User: What surface does this nanobody cover on its target, an EexN family lipoprotein from Moraxella?

Target: MKKLAIFTITLLSLTACKQETYTVDFLKENEQKRNEVLEACKQNKQSDENCNNANEAQTRIKSEEFKKSMFEKPNSK

Starting nanobody: QVQLQESGGGLVQAGGSLRLSCAASGRTFGILYMGWFRQAPGKEREFVAAVSWSDGSTYYADSVKGRFTISRDNAKNTVFLQMNSLKPEDTAVYYCAGIVLVLSGRVVEAYTYWGKGTQVTVSS

A model of the two together, with the target as the first chain:
């Protein structure tokens, strides 16, 4: 019964330690990745470029949320 | 860690004026926006006015345009609200609010902070 396989490749290997570069726009659109990068930045486990870009993405999101609250008077309909 | 402190509230006759101040203190790395919201008894909190720290743009709720003026002192992380031609319906607790940048290790984080509020009462 043994089989085949071991090709058990685990894509789950630790390649996550590579320093992929993420743009500000990508991090704005991908909340999960943005939060992962920010947490890694707090622990000194991320590149300066990605931390700067994640900081900028979060700043833009907070600014947009605040602007919406100023104009959130939903159309009264 | 960061605190917003309001001052300047009080009781005033209709048609009168008040000036509110709010200072951000503590470990601030910077400010994106500061401004004012208000909440009258039995009502939802509503936006009043705000100013952008990046370009000085100002924003006002329609109910206060022409009567209230927001301004800032960048060097002191302080925002002011000059309230003129006050009406009884302006009676509320006025809250300072801001999007403040805080340095946490290598991360610049943006948080929303709120003051404790200052009462403004406009008698008719």

Expert: It covers a mostly helical surface, running from target L38 and K42 through a polar loop around D48, then past N55 and T59 to the hydrophobic F66 and M70. Numbering is sequential along each chain, without an antibody scheme. All structures and binding outcomes here are computed predictions, not laboratory measurements. Each trial is compared with the template, the best design so far.

User: What do binder substitutions L32F and Y59S do?

Expert: They make a poorer predicted binder. In the template, L32 in CDR1 rests against target T59, and Y59 in CDR2 against target M70 and F71. The variant has no reliable pose. Extra bulk at 32 or lost hydrophobic surface at 59 could be responsible.

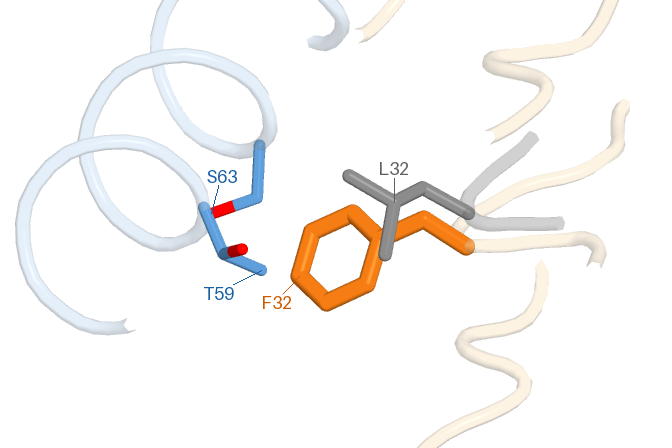
Binder L32F near target T59 and S63, with the old side chain gray, the new one orange and target residues blue. In every panel, a dashed line is a polar contact in that particular model; the description keeps to bonds found in a majority of the models.

User: And L32K with A110E?

Expert: This is a far poorer predicted binder. L32 touches target T59 and A110 in CDR3 touches target K62, but the variant cannot be placed confidently. Glutamate might seem a partner for K62, yet charging both nonpolar positions may be costly. Neither substitution can be blamed alone.

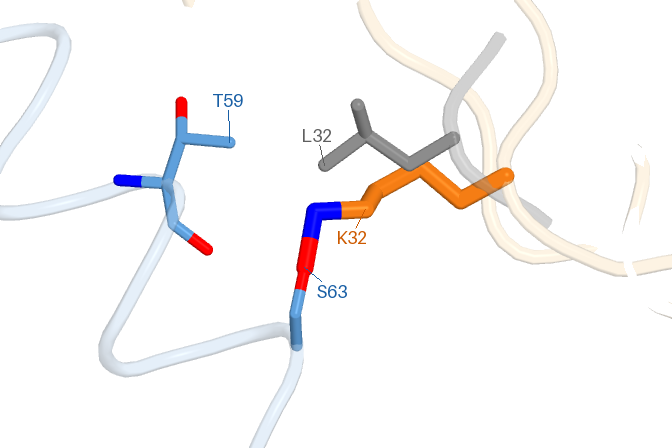
Binder L32K beside target T59 and S63.

User: What about Y59F alone?

Expert: The result is an equally good predicted binder. Phenylalanine keeps the contact with target M70 and loses the one with F71, suggesting that neither that contact nor the tyrosine hydroxyl matters much.

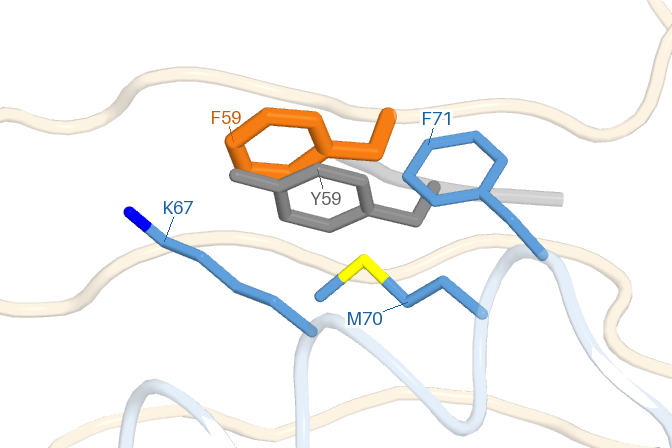
Binder Y59F with target K67, M70 and F71.

User: And Y59H?

Expert: Predicted binding again stays about level. Histidine also meets target M70 without reaching F71, so a smaller, more polar ring appears adequate.

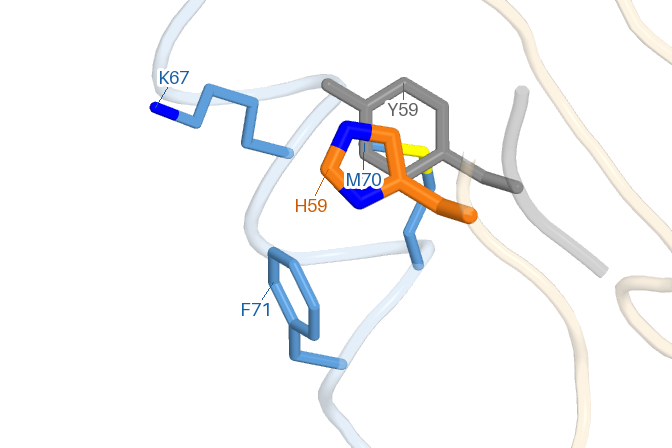
Binder Y59H near target K67, M70 and F71.

User: How does L101I fare in CDR3?

Expert: It gives neither a better nor a poorer predicted binder. Both isomers only graze target T59, so moving the branch probably changes little.

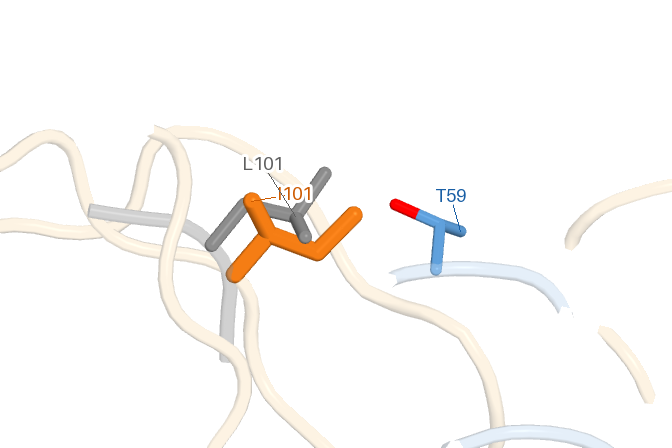
Binder L101I beside target T59.

User: What happens with R106N and V107L, also in CDR3?

Expert: A poorer predicted binder results. R106 forms a salt bridge with target D48 and hydrogen bonds to N44 and the Q46 backbone, while V107 nestles against target L38 and K42. The variant's pose is uncertain. Asparagine lacks arginine's charge and reach, and leucine may crowd its site, but the effects cannot be separated.

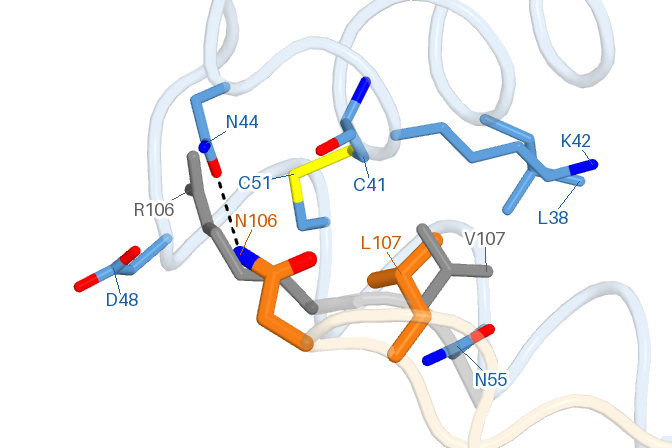
Binder R106N and V107L among target L38, C41, K42, N44, D48, C51 and N55.

User: And Y59I with V108H?

Expert: Together they yield a comparable predicted binder. Isoleucine retains the contacts with target M70 and F71. In CDR3, histidine 108 lies against target N55 and keeps valine's backbone hydrogen bond to it, a bond that needs no particular side chain.

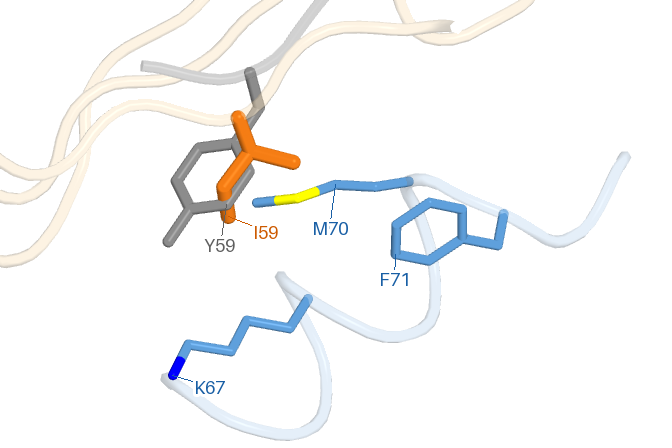
Binder Y59I with target K67, M70 and F71.

User: What do I99V and A110N do in CDR3?

Expert: They make a better predicted binder, which becomes the template. I99 touches target F66, whereas the smaller valine touches both F66 and K62. Asparagine 110 keeps alanine's contact with K62. Elsewhere, binder Y33 gains a hydrogen bond to target S63 and contact with M70, binder E44 meets target P74, and binder Y59 leaves F71. The nanobody may be settling differently against the helix, though neither substitution can take sole credit.

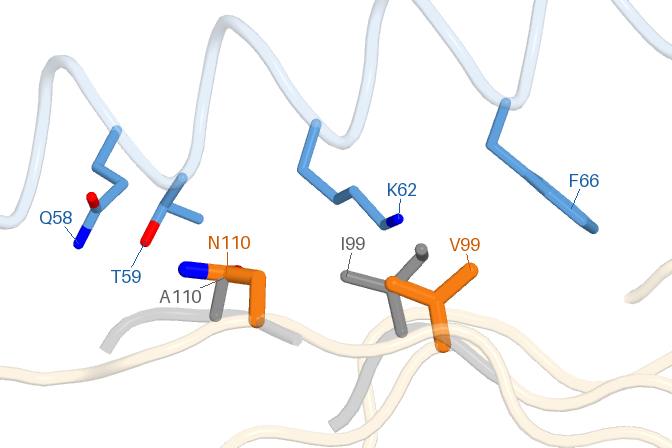
Binder I99V and A110N with target Q58, T59, K62 and F66.

User: What about Y33H and S104T?

Expert: This predicted binder roughly matches the template. In CDR1, histidine keeps tyrosine's hydrogen bond to target S63 and its contacts with S63 and F66, but loses K67 and M70, which may therefore be dispensable partners for it. Position 104 in CDR3 has no lasting target contact with either side chain.

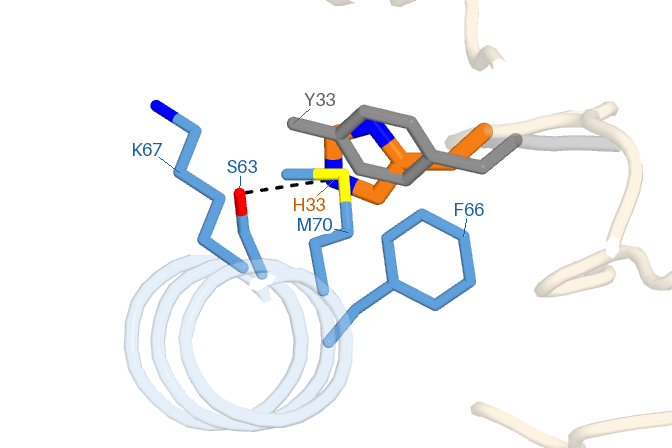
Binder Y33H with target S63, F66, K67 and M70.

User: And L32I by itself?

Expert: It produces a much poorer predicted binder. Leucine sits against target T59, while the isoleucine variant has no dependable pose. Their hydrophobicity is similar, so branching close to the backbone may disturb the fit or the shape of CDR1.

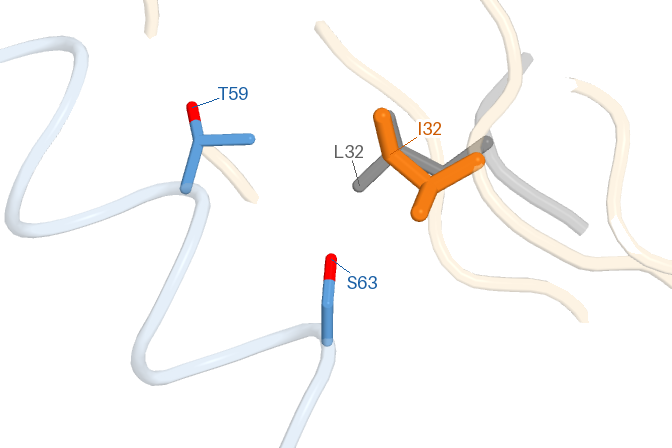
Binder L32I near target T59 and S63.

User: What does R106G do?

Expert: The predicted binder is far poorer, and its placement is unresolved. In this template, R106 pairs with target D48, hydrogen bonds to the Q46 backbone, and bonds to N55 through its own backbone. Glycine removes the charged side chain and may loosen CDR3. Together with the earlier asparagine variant, this suggests that arginine anchors the loop.

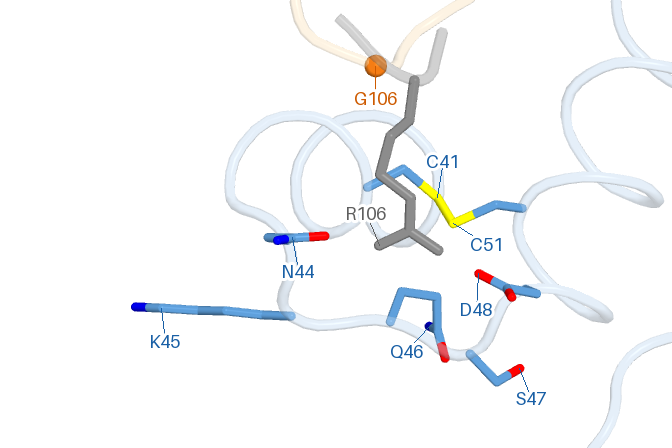
Binder R106G among target C41, N44, K45, Q46, S47, D48 and C51.

User: And A50I in CDR2?

Expert: That is a far poorer predicted binder. Isoleucine touches target F66 as alanine does, but binder F37 loses F66, Y33 loses M70, and E44 loses P74. Binder Y59 gains a hydrogen bond to target K67 and contact with F71, and L101 presses against T59, without making up the difference. The added bulk probably keeps F66 from seating against the framework.

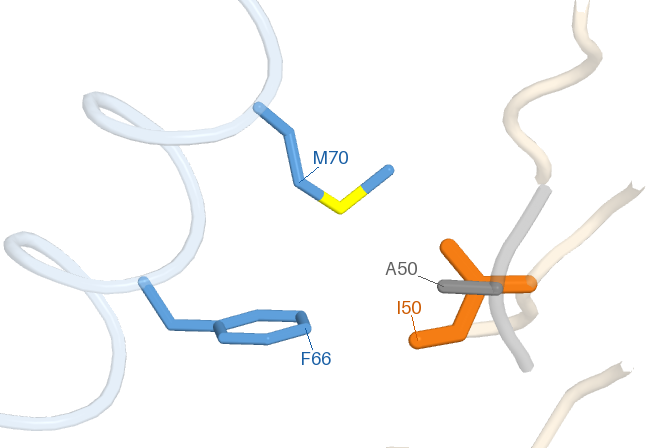
Binder A50I beside target F66 and M70.

User: How does Y59L fare?

Expert: It leaves a much poorer predicted binder. Tyrosine lies against target M70, while the leucine variant has no trustworthy pose. The contacts do not explain this, since phenylalanine, histidine and, in a pair, isoleucine are tolerated on the starting design. Leucine's shape or the changed template might matter.

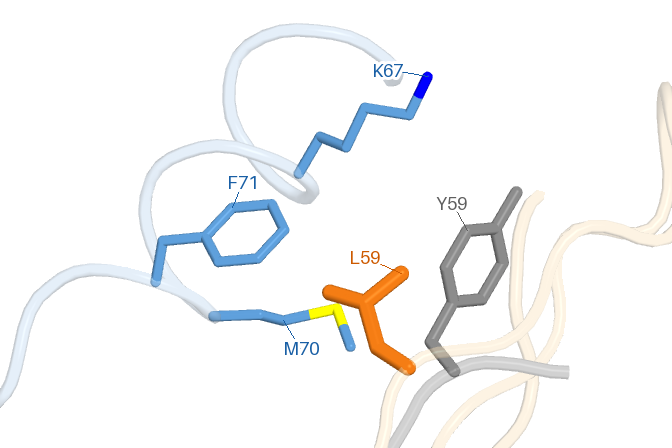
Binder Y59L near target K67, M70 and F71.

User: What about V99I with V107Y?

Expert: The pair gives a far poorer predicted binder. V99 contacts target K62 and F66, and V107 contacts L38 and K42, but the variant's position is uncertain. Isoleucine 99 is accommodated in the starting design, so crowding by tyrosine is plausible, though reversing the earlier substitution may also contribute.

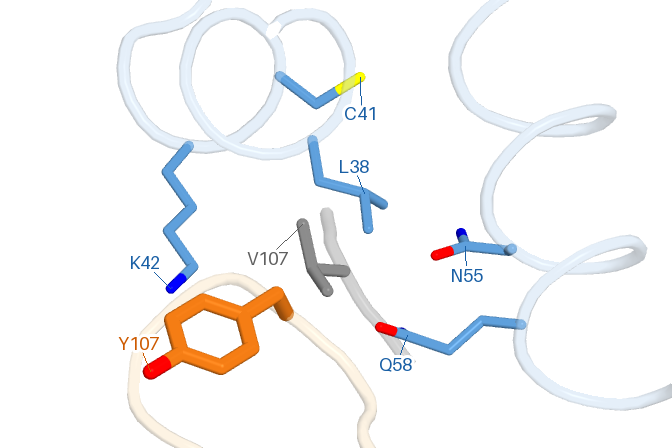
Binder V107Y, laid onto the template's pose, with target L38, C41, K42, N55 and Q58.

User: And L101K?

Expert: This is a better predicted binder and becomes the template. In the preceding template, leucine has no persistent target contact, and lysine only brushes target T59. Binder N110, however, now lies against T59 and hydrogen bonds to it. The benefit may be indirect, with lysine suiting an exposed position and letting CDR3 settle.

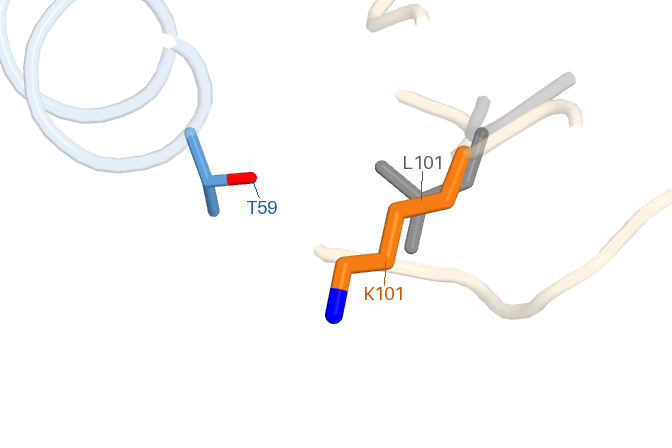
Binder L101K near target T59.

User: What happens with G56W and Y111D?

Expert: They produce a poorer predicted binder. Position 56 in CDR2 has no stable target contact before or after, and position 111 in CDR3 only skims target K62 either way. The contacts offer no explanation, although replacing a flexible glycine or an aromatic residue could alter the loops.

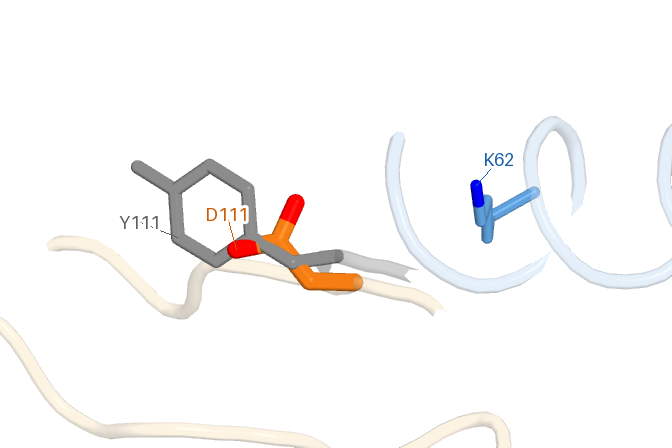
Binder Y111D beside target K62.

User: Which design comes out best overall?

Expert: The one carrying I99V, L101K and A110N. It is a far better predicted binder than the start, with a moderately confident interface.

Final nanobody: QVQLQESGGGLVQAGGSLRLSCAASGRTFGILYMGWFRQAPGKEREFVAAVSWSDGSTYYADSVKGRFTISRDNAKNTVFLQMNSLKPEDTAVYYCAGVVKVLSGRVVENYTYWGKGTQVTVSS

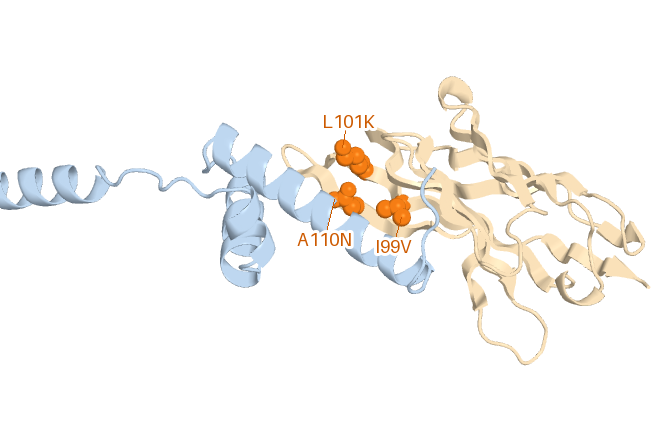
The final complex, with the target pale blue, the binder pale orange and side chains that differ from the start as orange spheres.

User: What does this target want from a binder?

Expert: The predictions favor a close hydrophobic fit around target F66 and M70. Binder Y33, F37, A50 and V99 surround F66, with a small side chain preferred at 50, while Y33, F47 and Y59 meet M70. Rings are tolerated at 59, and histidine can serve at 33 in the pair tested.

Along the middle of the helix, they favor leucine at 32 against target T59 and lysine at 101 nearby. Polar groups complete this stretch: binder N110 hydrogen bonds to target T59, T112 to K62, Y33 to S63, and the V108 backbone to N55 and Q58. At the target's loop, they favor a long, positive arginine at 106 for D48, with compact V107 against L38 and K42.

The predictions argue against isoleucine at 32 or 50, leucine at 59, and removing arginine 106. Larger side chains at 107, phenylalanine or lysine at 32, and glutamate at 110 are also suspect, though that evidence comes only from paired substitutions.